Side-chain swaps in a minibinder against QueH

The starting design is a 64-residue minibinder that lays two helices against epoxyqueuosine reductase QueH from Eubacteriales. All poses and effects described here are computed from predicted structures by assessing their interfaces, and none is measured.

Target sequence: MSMLLHACCGPCAMYPVDFLLSEGVDLDLYWFNPNIHPLYEWNRRLENLQKAADHYNVTLVRDGGEGHIDCREDYWKSGDYLSEYKSRCEMCYDVRLDNVAKFAAENGYDSICTTLLVSPYQQHDTIARIAGDKASKYGVRFDYYDFRPGFRDGQNMARDIGLYRQKYCGCIFSLEESKFKDKILKSFED

Starting binder sequence: QPPPGPGEFVNERTGERYTYDEVMDRAVKRLSDESFRALIAAVREALERGEPFSVIDVSDYDAF

Predicted complex (target, then binder):
């Protein structure tokens, strides 16, 4: 029985993967994060998620190919994007978790989860609700775990193996709003 | 020529079209802080109104 585990970045995957493997869960990591900009950051996060996957000897699976942002069309195909959601972040969760559940159903996975559930700074209950709704929509199981107790351990594990640790959620709006914007922008030049 | 896709940006002066990724990459690399902030505000407004990105004329920004 296999789980498809959505991951937003390498550091966020460390504790959830470590914990799930210790519980005997058979899992693949899944990369689908069209929200991440610029392309340099998207690539950097993917490269470091691959390092995390290699560290745990788990397979990393991707949808949509290299550098693409196809879900952007889904963001604004209708004139009602934000009228259907309370916030941009809720839309972002919805788009990503819909894709995870659809991919899992189409590729024979039994269940889904997401490393977004490790963050004490994300909308945990909203993420869990959306993940459950999408799993039900596509006929797969949502295996809920509250990974938040392991957040600090995961960050320490990431540092210990030299993973890039991100300074914004990944979307261009969070970059523009960040008090660390100048530092983040300089990191794209190197 | 077909109309721009819902996620495409247009330079109205040249007719050149850009994907979202192309615009964000150029914005980060080429725009001043002021222009970057202005472009992102325009994108945020289009999303809030449910408008296609083609309503944003990127010729108004120095990187396009």
């Amino acid at each position: 029985m296999s789980m498809l585990l959505h991951a937003c970045c390498g550091p966020c995957a460390m504790y959830p993967v470590d914990f799930l493997l210790s519980e005997g869960v058979d899992l693949d990591l899944y990369w689908f994060n069209p929200n991440i900009h610029p392309l340099y950051e998207w690539n950097r996060r993917l490269e470091n998620l691959q390092k995390a996957a290699d560290h745990y000897n788990v397979t990393l699976v991707r949808d949509g190919g290299e550098g693409h942002i196809d879900c952007r069309e889904d963001y604004w195909k209708s004139g009602d994007y934000l009228s259907e959601y309370k916030s941009r972040c809720e839309m972002c969760y919805d788009v990503r978790l819909d894709n995870v559940a659809k991919f899992a159903a189409e590729n024979g996975y039994d269940s889904i989860c997401t490393t977004l559930l490790v963050s004490p700074y994300q909308q945990h209950d909203t993420i869990a609700r959306i993940a459950g709704d999408k799993a039900s929509k596509y006929g797969v199981r949502f295996d809920y775990y509250d990974f938040r107790p392991g957040f600090r351990d995961g960050q320490n594990m990431a540092r210990d193996i030299g993973l890039y640790r991100q300074k914004y959620c990944g979307c261009i709006f969070s970059l523009e709003e960040s008090k660390f914007k100048d530092k983040i922008l300089k990191s794209f030049e190197d | 020529q077909p109309p721009p896709g819902p996620g495409e940006f247009v330079n109205e002066r040249t007719g050149e079209r850009y994907t979202y990724d192309e615009v964000m990459d150029r914005a980060v690399k080429r725009l001043s802080d002021e222009s970057f902030r202005a472009l992102i505000a325009a994108v945020r407004e289009a999303l809030e109104r449910g408008e296609p990105f083609s309503v944003i004329d990127v010729s108004d920004y120095d990187a396009f």

On the binder's first helix, Tyr20, Met24 and Val28 lie across target His37, Pro38, Trp76, Ile172 and Phe188. On the second, Phe36, Ile40, Val43 and Leu47 cover a hydrophobic patch around target Ile172 and Phe173, while binder Arg44 forms salt bridges with target Glu176 and Glu177. Each step makes swaps in the best binder so far, called the reference, and is judged against it.

The first step, Ile40Ala, is expected to hurt. In the reference, Ile40 reaches from the second helix to target Ile172, Phe173 and Glu176, whereas the variant cannot be placed with confidence. Alanine is probably too short to cover this patch.

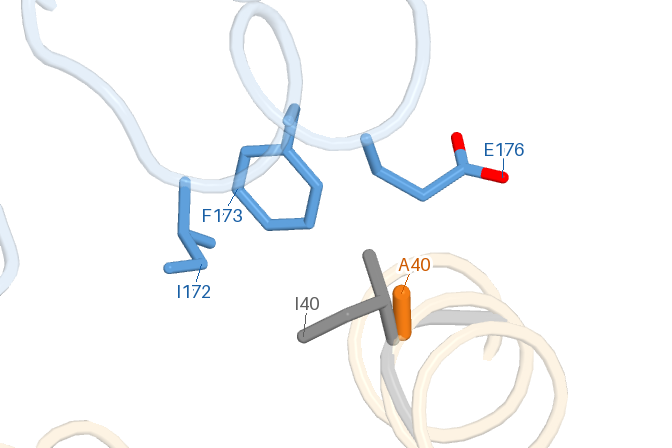
Ile40Ala laid onto the reference pose, with the old side chain in gray, the new one in orange and target Ile172, Phe173 and Glu176 in blue. Each close-up shows one of several predicted models, with close polar atoms joined by dashes; the text follows the consensus of the predictions, so the two can differ.

Tyr20Ser is expected to make little difference, and the reference stands. Serine keeps the tyrosine's contact with target Trp76 but not with His37, which also loses its hydrogen bond to binder Asp21. New packing elsewhere may compensate, including binder Met24 against target Trp76 and binder Phe36 against target Leu175.

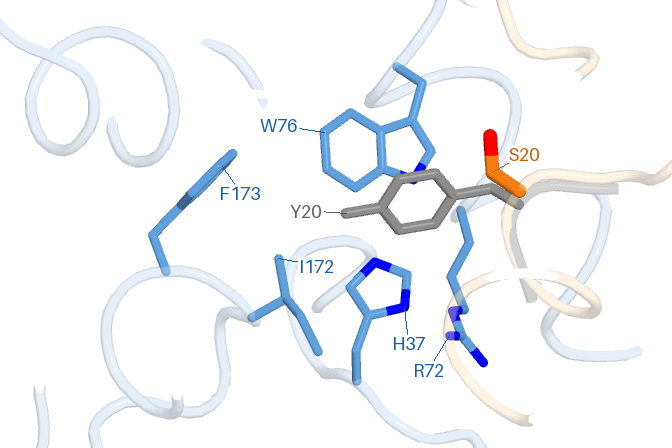
Tyr20Ser beside target His37, Arg72 and Trp76.

Together, Phe36Tyr/Leu47Phe are expected to hurt. Binder Phe36 normally rests on target Ile172 and Glu176, and binder Leu47 on target Trp76 and Phe173, but the variant has no reliable pose. Burying a hydroxyl or fitting in a bulkier ring could be costly, and this step cannot separate the two.

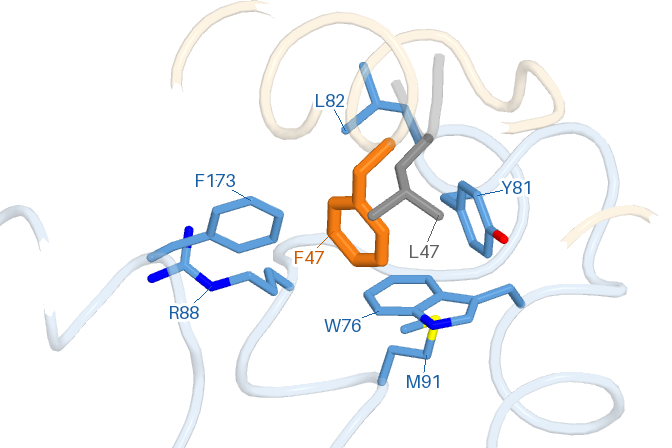
Leu47Phe near target Trp76, Tyr81 and Phe173.

The pair Asp25Glu/Gly50Asp is also expected to hurt. Asp25, on the first helix, hydrogen-bonds to the backbone of target Leu39, while the binder's loop residue Gly50 only grazes target Gly79 and Asp80. The variant's placement is uncertain. A longer side chain might spoil the hydrogen bond, or the new loop charge might repel target Asp80.

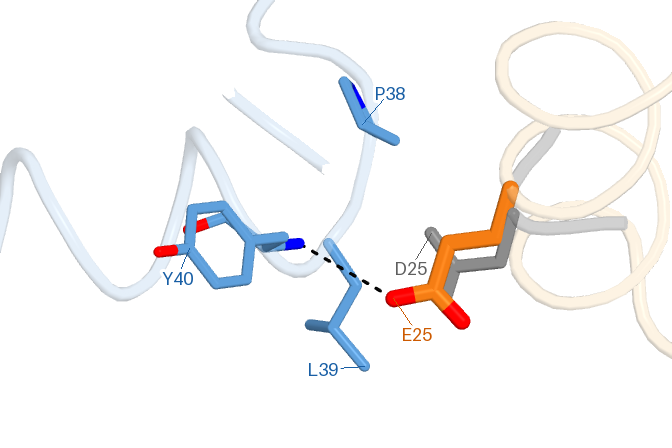
Asp25Glu beside target Pro38, Leu39 and Tyr40.

With Tyr20Gln, the expected effect is to hurt. The ring that lay against target His37 and Trp76 gives way to a flexible amide, and no dependable pose emerges. Since serine is tolerated here, loss of the ring alone does not explain the result.

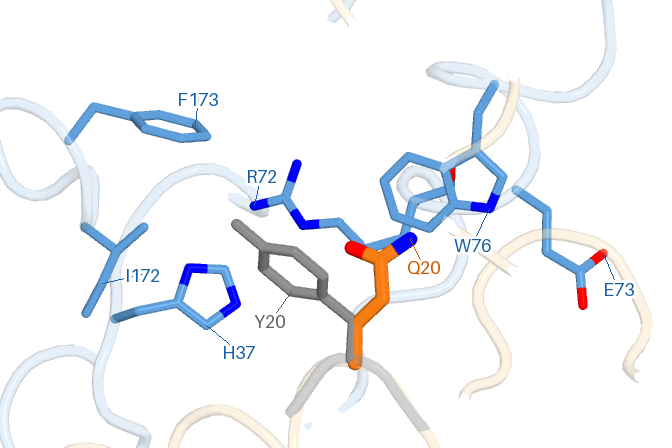
Tyr20Gln laid onto the reference pose, near target His37, Glu73 and Trp76.

Tyr20Phe is expected to help, and this variant becomes the reference. The ring still sits against target His37 and Trp76, and binder Phe36 gains contact with target Leu175 and Lys181. Dropping the hydroxyl while keeping the ring may let the helices settle more favorably.

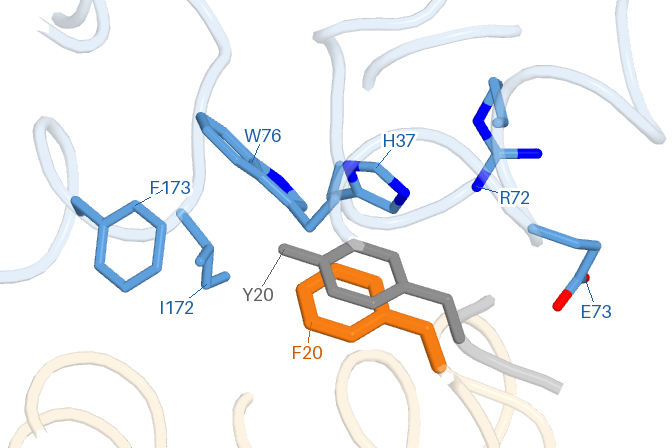
Tyr20Phe among target His37, Trp76 and Ile172.

Asp25Gln/Gly50Ala is expected to hurt badly. In the current reference, binder Asp25 only brushes target Pro38 and binder Gly50 has no consistent partner, so direct contacts do not explain why the variant lacks a reliable pose. An effect on the binder's own shape is possible, since glycine permits loop conformations that other residues resist.

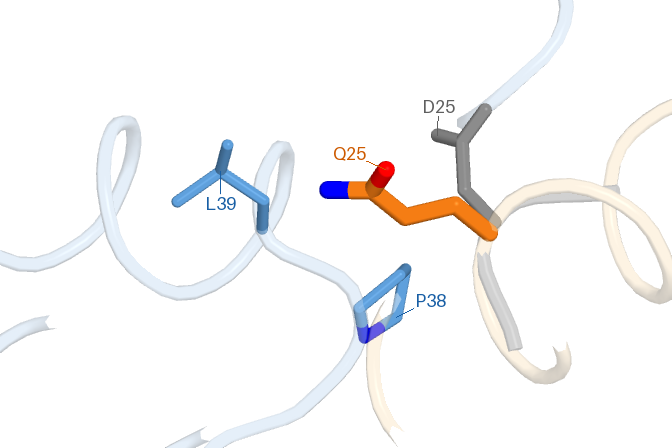
Asp25Gln laid onto the reference pose, beside target Pro38 and Leu39.

The swap Phe36Val is expected to hurt a great deal. The ring on the second helix spans target Ile172, Leu175, Glu176 and Lys181, and with valine the binder is no longer confidently placed. A short, branched side chain probably cannot reach across this surface, and it is also less suited to a helix.

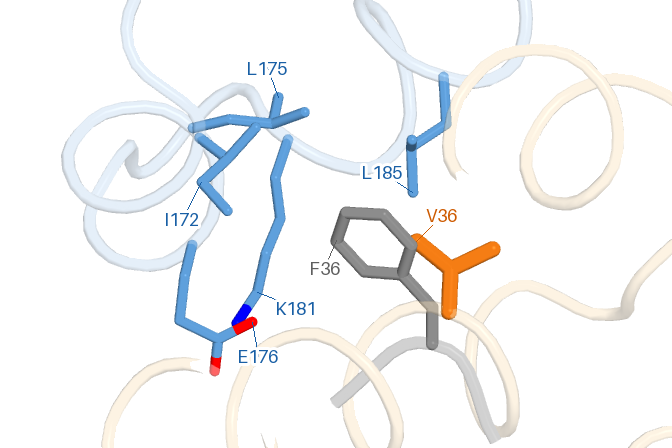
Phe36Val facing target Ile172, Leu175, Glu176 and Lys181.

Arg37Ser is expected to help and is carried forward. On the second helix, Arg37 forms a salt bridge with target Glu176 but also brings its positive charge near target Lys181. Serine hydrogen-bonds to both, which suggests that it removes a repulsion while keeping a polar link. Elsewhere, binder Phe36 gains contact with target Leu185, and binder Pro6 leaves target Lys77.

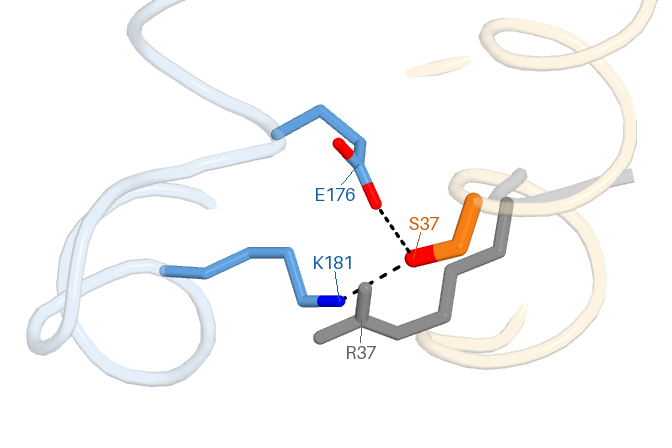
Arg37Ser with target Glu176 and Lys181.

Further along that helix, Val43Phe is expected to hurt. Both side chains lean on target Phe173, and binder Phe53 now joins in, but binder Ser37 loses its packing against target Glu176. The larger ring may nudge the helix out of its preferred seat.

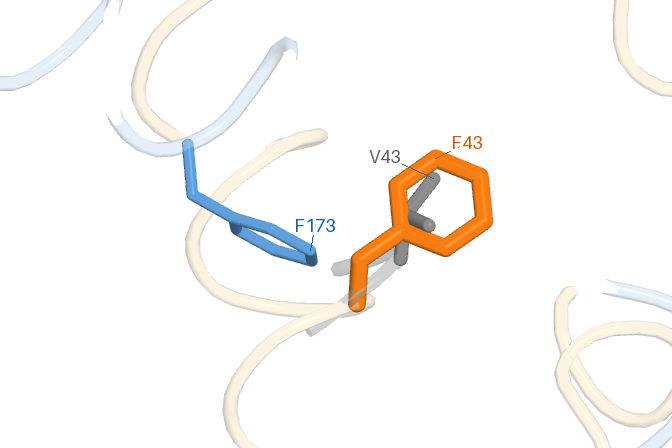
Val43Phe next to target Phe173.

Made as a pair, Val28Ala/Phe53Leu are expected to hurt. On the first helix, alanine retains target Pro38 and Phe188 but no longer reaches Leu185. In the binder's loop, leucine gives up the contact that Phe53 makes with target Lys77. Both swaps thin the packing, and either could be responsible.

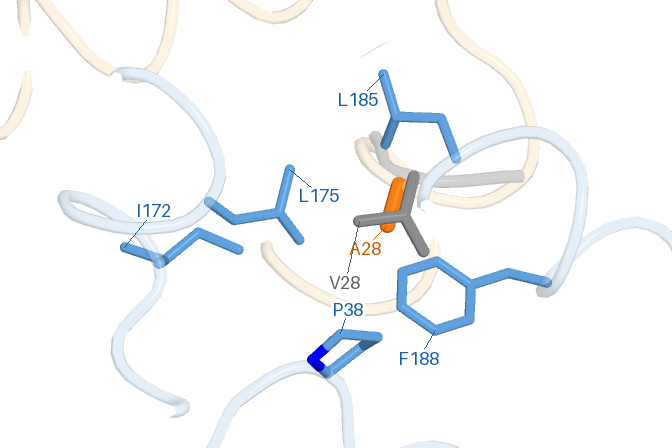
Val28Ala near target Pro38, Leu185 and Phe188.

Val28Met, on its own, is expected to hurt. Methionine keeps the valine's contacts with target Pro38, Leu185 and Phe188 and adds Leu175, so lost packing is not the explanation. A compact side chain may simply fit here at less cost than a long, flexible one.

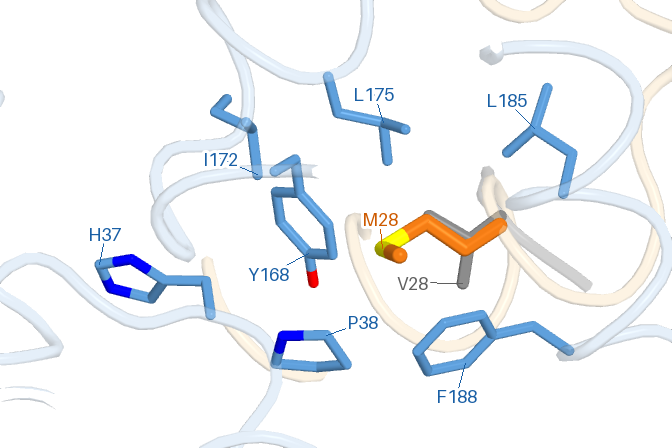
Val28Met among target Pro38, Leu175, Leu185 and Phe188.

The charge reversal Asp21Lys is expected to hurt severely. In the reference, this first-helix aspartate forms a salt bridge with target Arg72 and a backbone hydrogen bond with target Glu73, despite the latter's like charge. Lysine leaves the pose uncertain, plausibly because attraction to that arginine turns into repulsion.

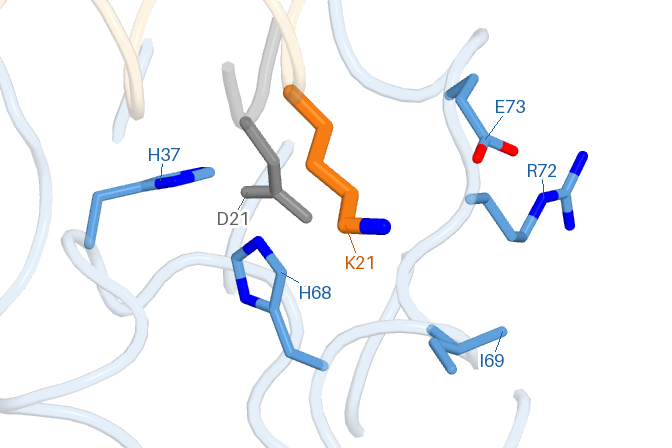
Asp21Lys beside target His37, Arg72 and Glu73.

Met24Ser/Val28Asn is expected to hurt by a wide margin. Binder Met24 covers target Ile172, and binder Val28 sits among target Pro38, Leu185 and Phe188. With both made polar, no trustworthy pose remains. The first helix probably loses much of its hydrophobic grip, although each swap's share is unknown.

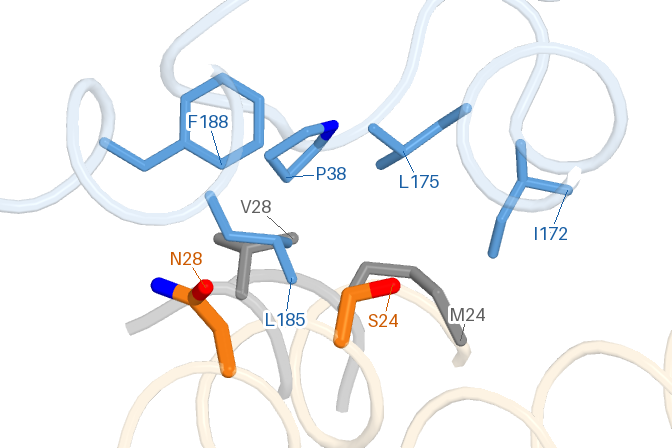
Met24Ser/Val28Asn facing target Pro38, Ile172, Leu185 and Phe188.

Lys29Arg/Asp33Ser is expected to help, and both swaps enter the reference. Lys29, on the first helix, only skims the target's C-terminal end, whereas arginine lies against target Phe188, hydrogen-bonds to its backbone and forms a salt bridge with target Asp190. On the second helix, Asp33 sits near the like charge of target Asp182, while serine hydrogen-bonds to both that residue and target Lys181. Each change looks favorable, but neither is tested alone.

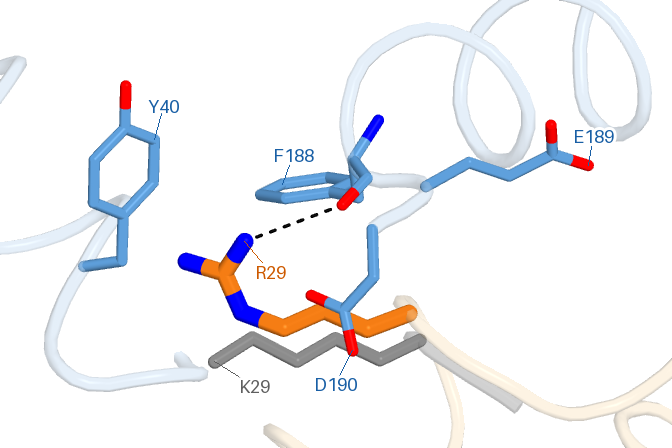
Lys29Arg near target Phe188, Glu189 and Asp190.

The combination Val28Arg/Leu47Gln is expected to hurt greatly. It puts a charge where valine meets target Pro38, Leu185 and Phe188, and an amide where leucine meets target Trp76 and Phe173. The variant cannot be placed reliably, probably because one or both of these nonpolar sites accommodate polar groups poorly.

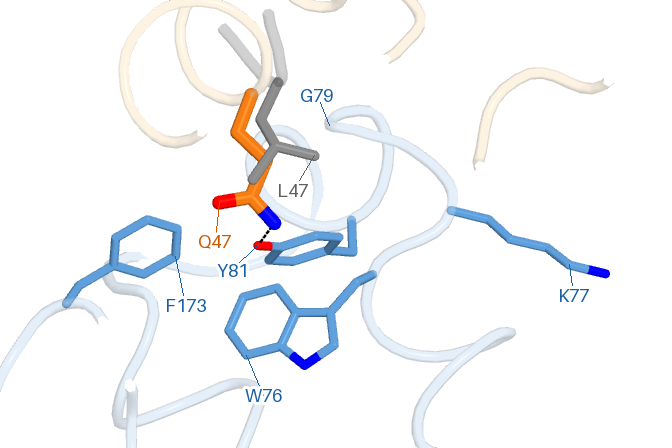
Leu47Gln beside target Trp76, Tyr81 and Phe173.

The best design overall carries Tyr20Phe/Lys29Arg/Asp33Ser/Arg37Ser. It is predicted to be far better than the start, and its interface is modelled with confidence.

Final binder sequence: QPPPGPGEFVNERTGERYTFDEVMDRAVRRLSSESFSALIAAVREALERGEPFSVIDVSDYDAF

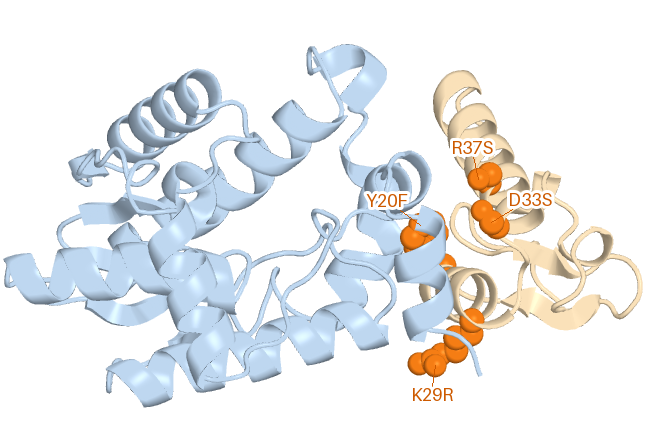
The whole final complex, with the target in pale blue, the binder in pale orange and the side chains that differ from the start as orange spheres.

Against this target, the predictions favor a closely fitted hydrophobic face on both binder helices. On the second, Phe36, Ile40, Val43 and Leu47 cover the surface around target Ile172, Phe173 and Trp76, with large nonpolar side chains preferred at binder positions 36 and 40 and a small one at 43. On the first, they favor phenylalanine at 20 against target His37 and Trp76, and a compact valine at 28 against target Pro38, Leu185 and Phe188, with binder Met24 retained between them.

Around that face, the predictions favor charges that match their partners: binder Asp21 with target Arg72, and binder Arg44, which is never varied, with target Glu176 and Glu177. Where the target mixes charges, at Glu176, Lys181 and Asp182, they favor a small, neutral hydrogen-bonding residue such as binder Ser37. Binder Ser33 follows that pattern and Arg29 reaches target Asp190, though these two are supported only as a pair. The predictions argue against shrinking binder positions 36 or 40, enlarging 28 or 43, or placing a positive charge at 21. On the evidence of paired swaps, they also discourage polar residues at 24, 28 and 47, and replacing Asp25 and Gly50 together.